# Designing an antibody Fv against the toxin ParE1/3/4

Target, toxin ParE1/3/4 from Methylobacteriaceae: MTIRTTRRANLDLIEIYMSGAVKFGNAHAEHYYAGLKTLLALLEERPQMARLRDEFVRPVRLYPYRAHVVAYIEQADGILIVRVLHGRQNWARHLT

Starting Fv, with VH and VL each numbered sequentially: VH: EVQLLQSGAELVRPGALVKLSCKASGFTSGVILIHWVKQRPEQGLEWFGWIALEYGVTIYDPKFQGKASITADTSSNTAYLQLSSLTSEDTAVYYCAGYNLSSSFTYYWGQGTSVTVSS VL: DVLMTQTPLSLPVSLGDQASISCRSSQSLLNSNGTNFLEWYLQKPGQSPKLLIYKASNRASGVPDRFSGSGSGTDFTLKISRVEAEDLGVYYCFQGSPLPFTFGGGTKLEIK

The predicted pose of the binder on its target:
Amino acid sequence: MTIRTTRRANLDLIEIYMSGAVKFGNAHAEHYYAGLKTLLALLEERPQMARLRDEFVRPVRLYPYRAHVVAYIEQADGILIVRVLHGRQNWARHLT
Amino acid sequence: EVQLLQSGAELVRPGALVKLSCKASGFTSGVILIHWVKQRPEQGLEWFGWIALEYGVTIYDPKFQGKASITADTSSNTAYLQLSSLTSEDTAVYYCAGYNLSSSFTYYWGQGTSVTVSS
Amino acid sequence: DVLMTQTPLSLPVSLGDQASISCRSSQSLLNSNGTNFLEWYLQKPGQSPKLLIYKASNRASGVPDRFSGSGSGTDFTLKISRVEAEDLGVYYCFQGSPLPFTFGGGTKLEIK
Repeated sequence: MTIRTTRRANLDLIEIYMSGAVKFGNAHAEHYYAGLKTLLALLEERPQMARLRDEFVRPVRLYPYRAHVVAYIEQADGILIVRVLHGRQNWARHLT
Repeated sequence: EVQLLQSGAELVRPGALVKLSCKASGFTSGVILIHWVKQRPEQGLEWFGWIALEYGVTIYDPKFQGKASITADTSSNTAYLQLSSLTSEDTAVYYCAGYNLSSSFTYYWGQGTSVTVSS
Repeated sequence: DVLMTQTPLSLPVSLGDQASISCRSSQSLLNSNGTNFLEWYLQKPGQSPKLLIYKASNRASGVPDRFSGSGSGTDFTLKISRVEAEDLGVYYCFQGSPLPFTFGGGTKLEIK
């Protein structure tokens, strides 16, 4: 059971942490990120919790976390996090 | 010994608010997940929400959003269920059930809390 | 919501009989790793539910081997090879994958 991230998703996660730390302080950013990691573990346990969206170039599952949305796909041995984007972003533009 | 201990029975009036507790003890380290399940008299079981005790990550059945508010106190390993705007349809036994996310599919159930809404 | 349909609603048996309970879901519970998020519970009178089977076919700790779960996708079965008095009560299936999670309506196992 494995959680993998794309290179792009890893950059998304770094941006989320850094932005939160700058705006609200390190303790806030750490708490926000820890909660996000807990959600990722829940999605890994039950990969089909979110419905599969096939309206994008590649089918993807979307699940909200606070101000962000996690985009992921199911893999045989876990999940792959494709992106983690702010909830106001144009998802079609970012999921190509 | 792993236990989920729920708060005592409640007799309340329509329109009131009630807060129930579910204290986890004896779990090994890791993320403890607590489900909340409703059982109306002589009826089946209905899941309506889920919380990770650490960091308060919650998931609701949309039908219960606004009715139920699920929270947690990490320092005491306690989940809370708040029910608002109570009606006779909220009369039920409320169970919490929990497990450690990373270690097993061994589920533990609380003893249930009876909530009676009467005028 | 995923509808979970159990049959029969009531199953009268004699002690020592085999019992078989069916659960059908309105959509597939099968993951890409070949597992099904389907659980079976027993609730005895006046008690909390107790987990019997997880992932369709795995017995929970302490559950006797006379209980077995089978099935995949949308059709699942719980079998009890030789019913004992301690097995009487209401059996529920439960799906824990697509949100919201849902229970079946229950099957009461009772003495003839």

Every structure and outcome here is computed, and none has been confirmed by experiment.

## Round 1

Q: VH Tyr99 hydrogen-bonds to target Glu45 and Arg46. What is the predicted verdict on VH p.Tyr99Leu: tighter, looser or the same binding?

A: Much looser, with no reliable placement on the target. Leucine lacks tyrosine's hydroxyl, which probably matters beside these charged residues.

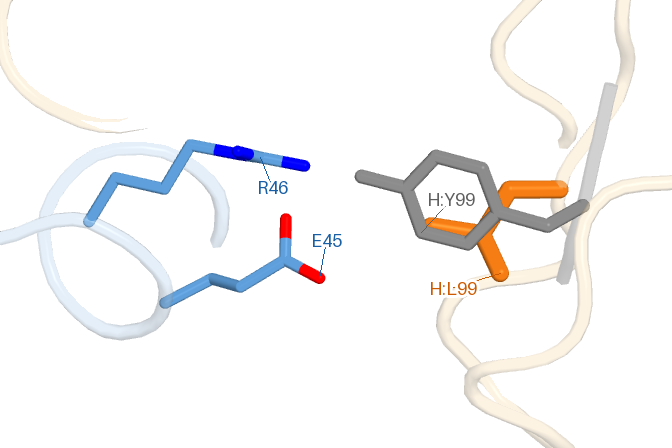
VH p.Tyr99Leu overlaid on the parent's pose near target Glu45 and Arg46, with the old side chain gray, the new one orange and the target blue. Throughout, dashed lines are the polar contacts of just the one model drawn; a bond that most other predictions lack is treated as absent in the text.

## Round 2

Q: VL Leu30 hydrogen-bonds through its backbone to target Gln48. Is VL p.Leu30Phe predicted to bind more or less avidly than the parent?

A: About equally, so the parent stays. The backbone bond survives, plausibly because it needs no particular side chain, though VL Asn31 loses its bond to Gln48.

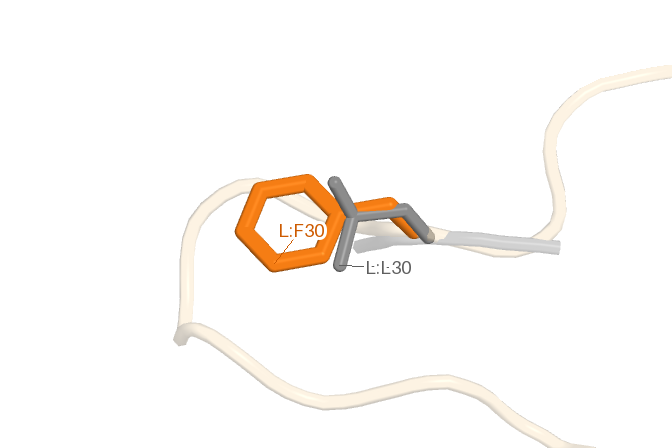
VL p.Leu30Phe, with no target residue close enough to draw.

## Round 3

Q: VL Phe37 rests against target Arg46, which the VL Gly96 backbone hydrogen-bonds. Does VL p.Phe37Tyr/p.Gly96Pro outperform the parent in modelled binding?

A: No, it falls far short, and its pose is uncertain. Proline may distort the loop holding Arg46, but its effect is not isolated.

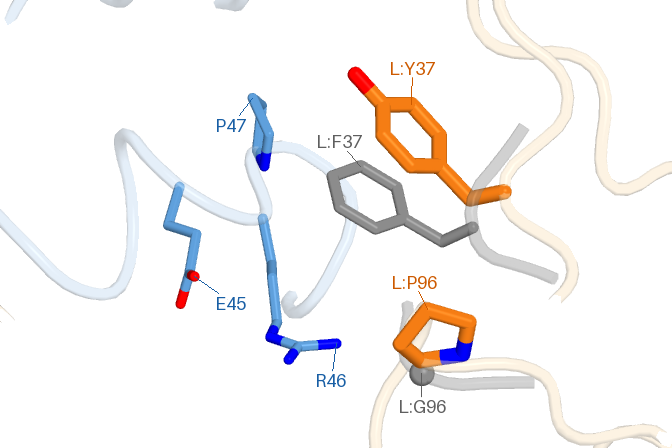
VL p.Phe37Tyr/p.Gly96Pro overlaid on the parent's pose near target Glu45, Arg46 and Pro47.

## Round 4

Q: VH Tyr99 and VL Phe37 both meet target Arg46. Is VH p.Tyr99Met/VL p.Phe37Leu expected to gain binding?

A: No, it loses heavily and yields no dependable complex. Methionine, like leucine, cannot reproduce tyrosine's hydrogen bonds, and losing the ring at VL 37 may add to the cost.

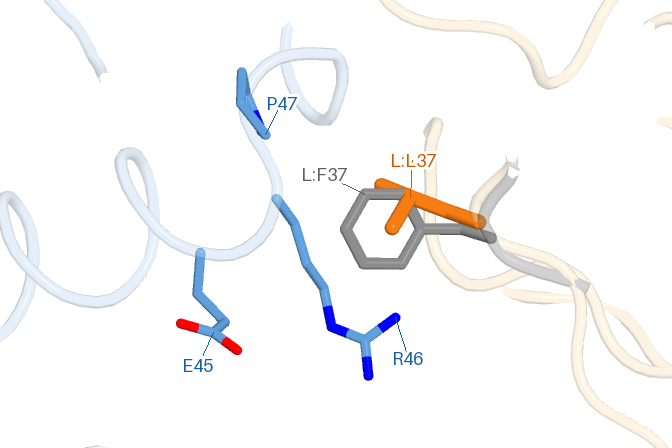
VL p.Phe37Leu near target Glu45, Arg46 and Pro47.

## Round 5

Q: VH Ile59 and VL Leu99 both lie against target Met49 and Tyr63. What is VH p.Ile59Trp/VL p.Leu99Asp predicted to do to binding?

A: Diminish it sharply, leaving the docking unresolved. Tryptophan may crowd this hydrophobic patch, or aspartate may bury a charge in it.

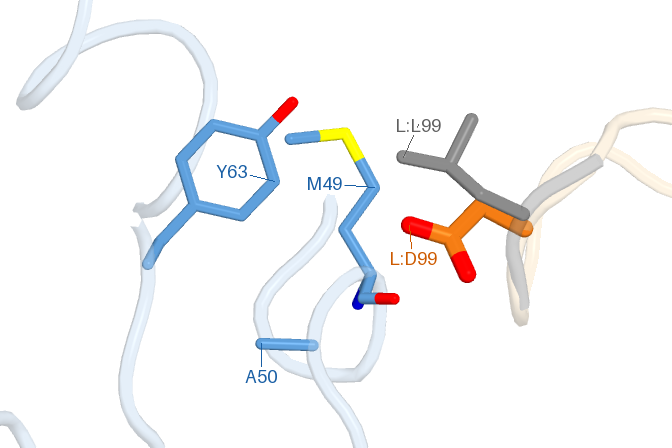
VL p.Leu99Asp overlaid on the parent's pose near target Met49, Ala50 and Tyr63.

## Round 6

Q: VH Ile59 touches target Met49 and Tyr63, VH Leu101 covers Ala41, Leu42 and Glu45, and VL Gly96 bonds to Arg46. Does VH p.Ile59His/VH p.Leu101Val/VL p.Gly96Asp reduce predicted affinity?

A: Yes, it does, and no trustworthy pose emerges. Added polarity, shorter reach or lost glycine flexibility could each be responsible.

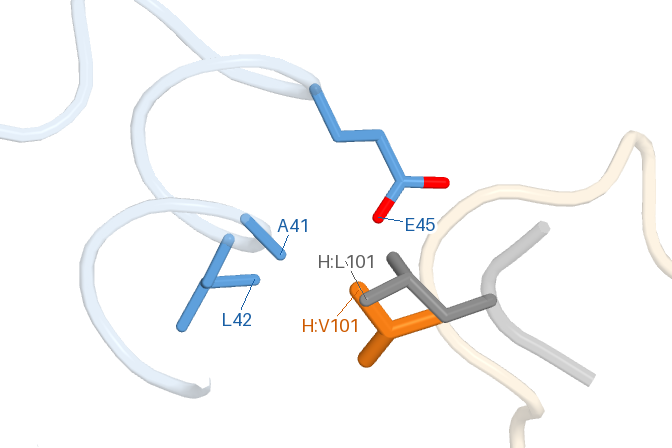
VH p.Leu101Val near target Ala41, Leu42 and Glu45.

## Round 7

Q: VH Leu33 contacts target Leu42, and VH Tyr55 lies along helical His31, Ala34 and Gly35. Is modelled binding tighter, looser or the same with VH p.Leu33Lys/p.Tyr55Leu?

A: Far looser, with no settled orientation. Lysine's charge probably suits Leu42 poorly, and leucine may cover the helix less well than a flat ring.

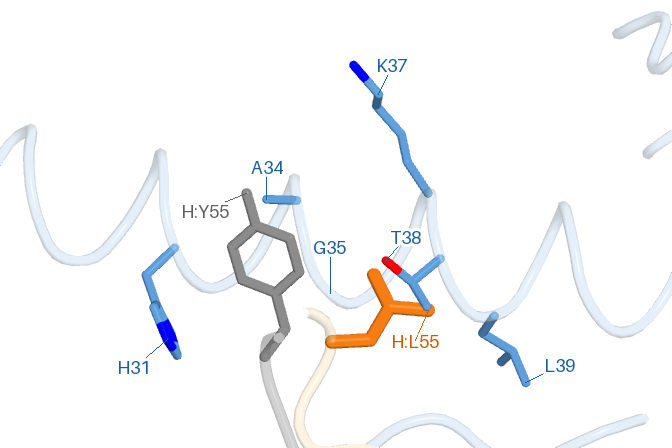
VH p.Tyr55Leu overlaid on the parent's pose near target His31, Ala34 and Gly35.

## Round 8

Q: VH Val57 sits against target Gly35 and Thr38, while VL Ser97 grazes Gln48 and Met49. Is VH p.Val57Met/VL p.Ser97Tyr predicted to bind more or less avidly?

A: Much less avidly, and the Fv cannot be placed reliably. Both side chains grow, so crowding at either site is plausible.

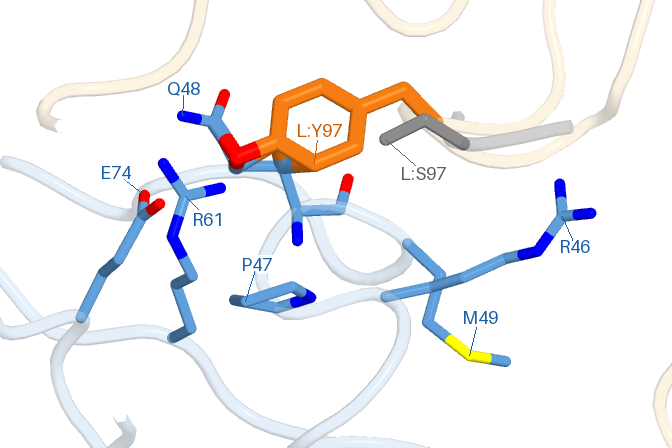
VL p.Ser97Tyr near target Arg46, Gln48 and Met49.

## Round 9

Q: VL Ser32 hydrogen-bonds to target Glu74 and the Gln75 backbone, and VL Phe101 contacts Met49. Does VL p.Ser32Gly/p.Phe101Tyr beat the parent in predicted binding?

A: No, it does far worse, and the complex is ill defined. Removing the hydroxyl near Glu74 or adding one beside nonpolar Met49 could explain this.

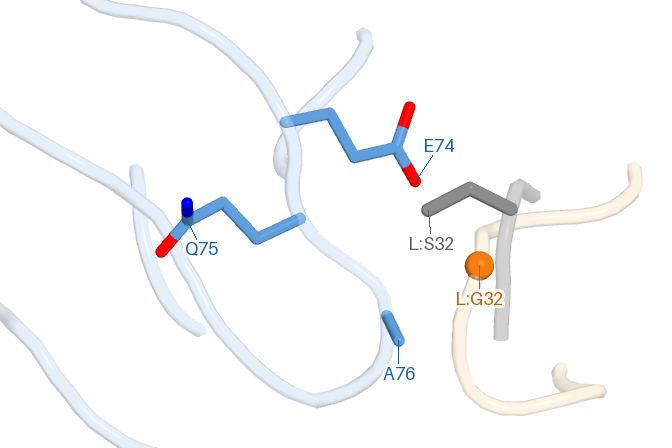
VL p.Ser32Gly near target Glu74, Gln75 and Ala76.

## Round 10

Q: VL Asn31 touches and hydrogen-bonds to target Gln48. Should VL p.Asn31Leu count as a predicted gain in binding?

A: Yes, and it becomes the parent. Leucine still leans on Gln48, suggesting the hydrogen bond is dispensable. VH Leu101 loses target Leu42 and VL Ser32 loses Gln75, so the contacts do not explain the gain.

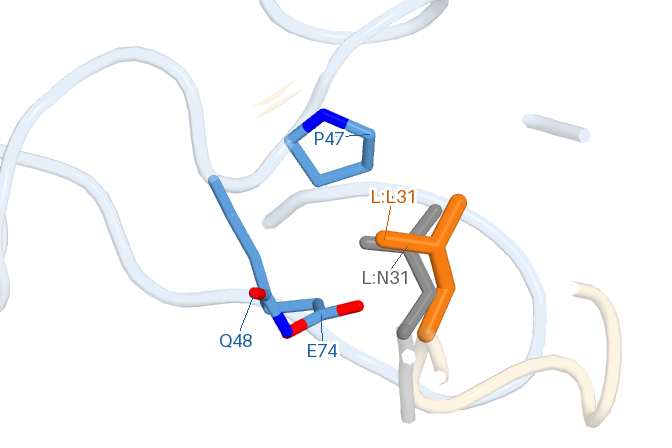
VL p.Asn31Leu near target Pro47, Gln48 and Glu74.

## Round 11

Q: VL Leu31 rests on target Gln48, while VL Asn33 only brushes Met1 and Ala76. What is VL p.Leu31Asp/p.Asn33Arg expected to do to binding?

A: Enhance it, and both substitutions carry forward. Arg33 reaches target Met1, Pro47 and Asp77, bonds to the Glu44 and Glu45 backbones, and forms a salt bridge with Glu44. Asp31 keeps touching Gln48 but sits near like-charged Glu74. Arginine's fit to this acidic region may drive the gain, though it is not tested alone.

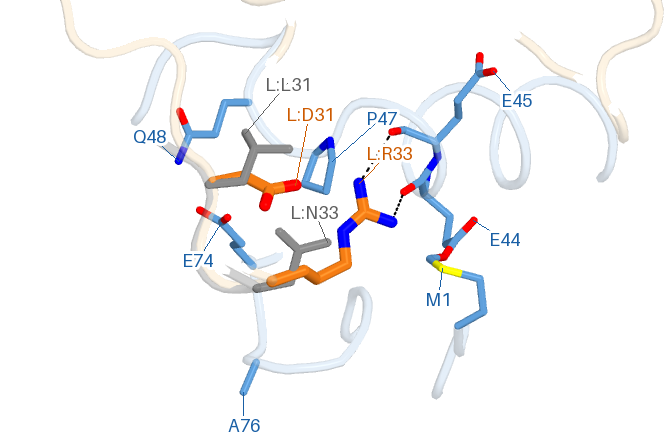
VL p.Leu31Asp/p.Asn33Arg near target Met1, Glu44, Glu45, Gln48 and Glu74.

## Round 12

Q: VH Val31 skims target Thr38, and VH Leu33 contacts Leu42. Does VH p.Val31Thr/p.Leu33Phe lower computed affinity?

A: Yes, so the parent stays. Both new residues meet Thr38, and Phe33 keeps Leu42, but VH Val57 trades target Gly35 and Thr38 for Tyr65. The larger ring may displace its neighbors from the helix.

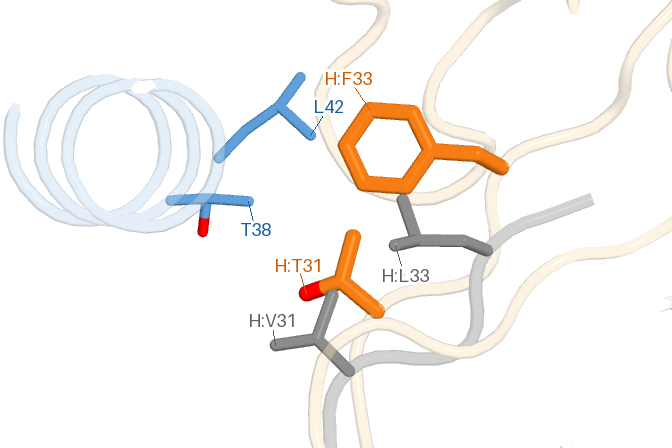
VH p.Val31Thr/p.Leu33Phe near target Thr38 and Leu42.

## Round 13

Q: VH Leu33 touches target Leu42, VH Ser102 has no lasting contact, and VL Leu30 now only grazes Gln48. What is the modelled verdict on VH p.Leu33Val/VH p.Ser102Tyr/VL p.Leu30Gln?

A: Tighter, and all three are kept. Tyr102 meets target Met1 and Ala41 and hydrogen-bonds to Glu44 and the Ala41 backbone. Gln30 restores the backbone bond to Gln48, while Val33 largely withdraws from Leu42. Tyrosine's added reach may help, but the credit cannot be divided.

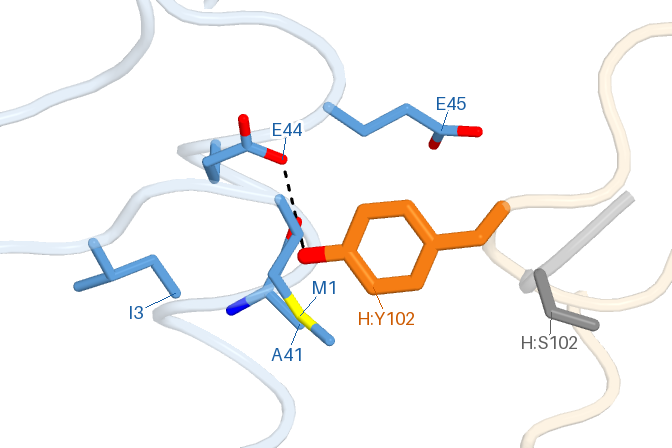
VH p.Ser102Tyr near target Met1, Ala41 and Glu44.

## Round 14

Q: The VL Gln30 backbone bonds to target Gln48, and VL Pro98 lightly touches Gln48 and Met49. Is VL p.Gln30Leu/p.Pro98Ile predicted to bind more or less avidly?

A: More avidly, making it the parent. Neither position changes its contacts, but VL Asp31 gains target Pro47, VL Phe101 gains Arg46, and VL Arg33 loses Asp77. Replacing proline might let CDR-L3 settle differently, though the cause is unclear.

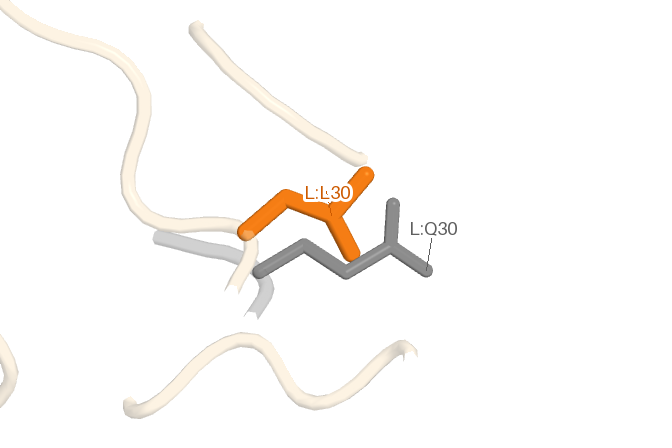
VL p.Gln30Leu, with no target residue close enough to draw.

## Round 15

Q: VL Phe37 contacts target Arg46, and VL Ser97 now shares a backbone hydrogen bond with Met49. Does VL p.Phe37Tyr/p.Ser97Glu outperform the parent in modelled binding?

A: No, it underperforms and is dropped. Tyr37 adds contact with target Glu45 and Glu97 with Gln48, but VL Asp31 loses Pro47 and VL Leu99 loses Tyr63. As in rounds 3 and 8, extra bulk here may disturb the fit.

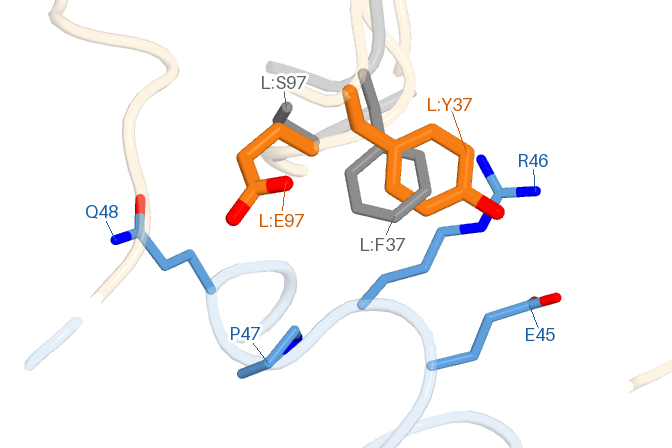
VL p.Phe37Tyr/p.Ser97Glu near target Glu45, Arg46 and Gln48.

## Round 16

Q: VH Val31 only just reaches target Thr38. Is VH p.Val31Ile a predicted gain in binding?

A: No, it is roughly neutral and is not kept. Isoleucine sits more fully against Thr38, but this contact apparently adds little.

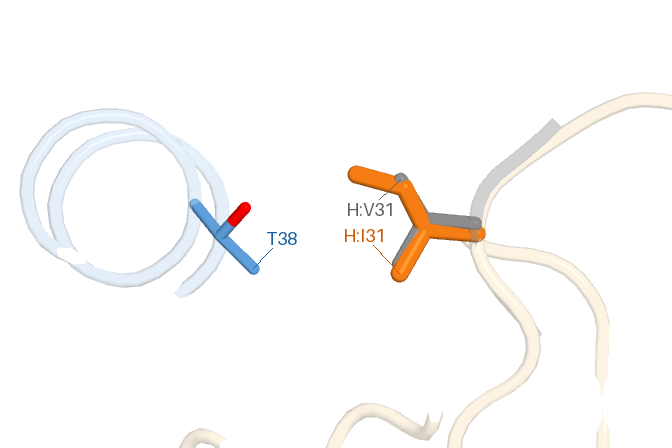
VH p.Val31Ile near target Thr38.

## Round 17

Q: VH Gly56 makes no persistent target contact. What is VH p.Gly56Ser expected to do to binding?

A: Next to nothing, so the parent stays. Serine also stays clear of the target, which probably explains the tie.

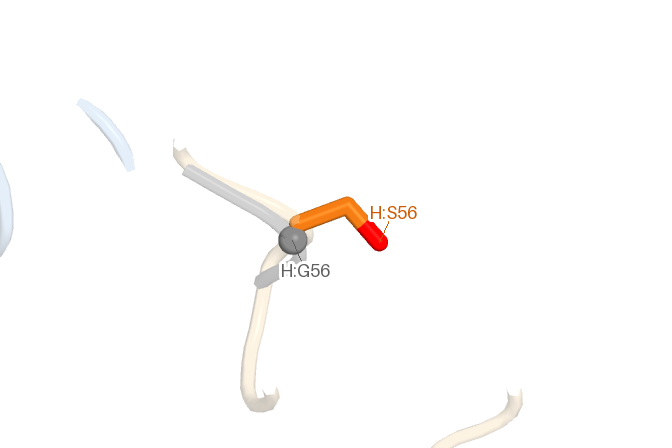
VH p.Gly56Ser, with no target residue close enough to draw.

## What this target wants

The best design comes from round 14: VH: EVQLLQSGAELVRPGALVKLSCKASGFTSGVIVIHWVKQRPEQGLEWFGWIALEYGVTIYDPKFQGKASITADTSSNTAYLQLSSLTSEDTAVYYCAGYNLYSSFTYYWGQGTSVTVSS VL: DVLMTQTPLSLPVSLGDQASISCRSSQSLLDSRGTNFLEWYLQKPGQSPKLLIYKASNRASGVPDRFSGSGSGTDFTLKISRVEAEDLGVYYCFQGSILPFTFGGGTKLEIK

It carries VH p.Leu33Val/p.Ser102Tyr and VL p.Asn31Asp/p.Asn33Arg/p.Pro98Ile. Its modelled interface is confident, and its predicted binding is far better than at the start.

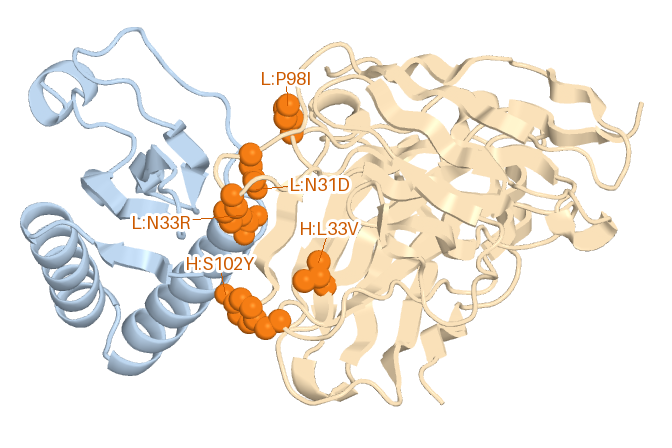
The final complex, with the target pale blue, the Fv pale orange and side chains that differ from the start as orange spheres.

The predictions favor keeping the cluster around target Glu45 and Arg46: hydrogen-bonding tyrosines at VH 99 and 107, a ring at VL 37 and glycine at VL 96. Target Met49 and Tyr63 suit hydrophobic partners, supplied by VH Ile59 and VL Leu99, with VH Trp50 and VL Phe101 also on Met49. VH Tyr55, Val57 and Leu101 cover the helix, while VL Ser32 hydrogen-bonds to target Glu74. Most of these preferences rest on contacts or combined substitutions.

Predicted gains come from changing the periphery. Long side chains that can hydrogen-bond, VL Arg33 and VH Tyr102, extend toward target Pro47 and Ala41 respectively, although neither retains its Glu44 bond in the final model. VL 31 accepts either leucine or aspartate against target Gln48.

The predictions argue against nonpolar replacements for VH Tyr99 and, more tentatively, against charge facing target Leu42 or Met49 and extra bulk at VH 33, VH 57, VH 59 or VL 97.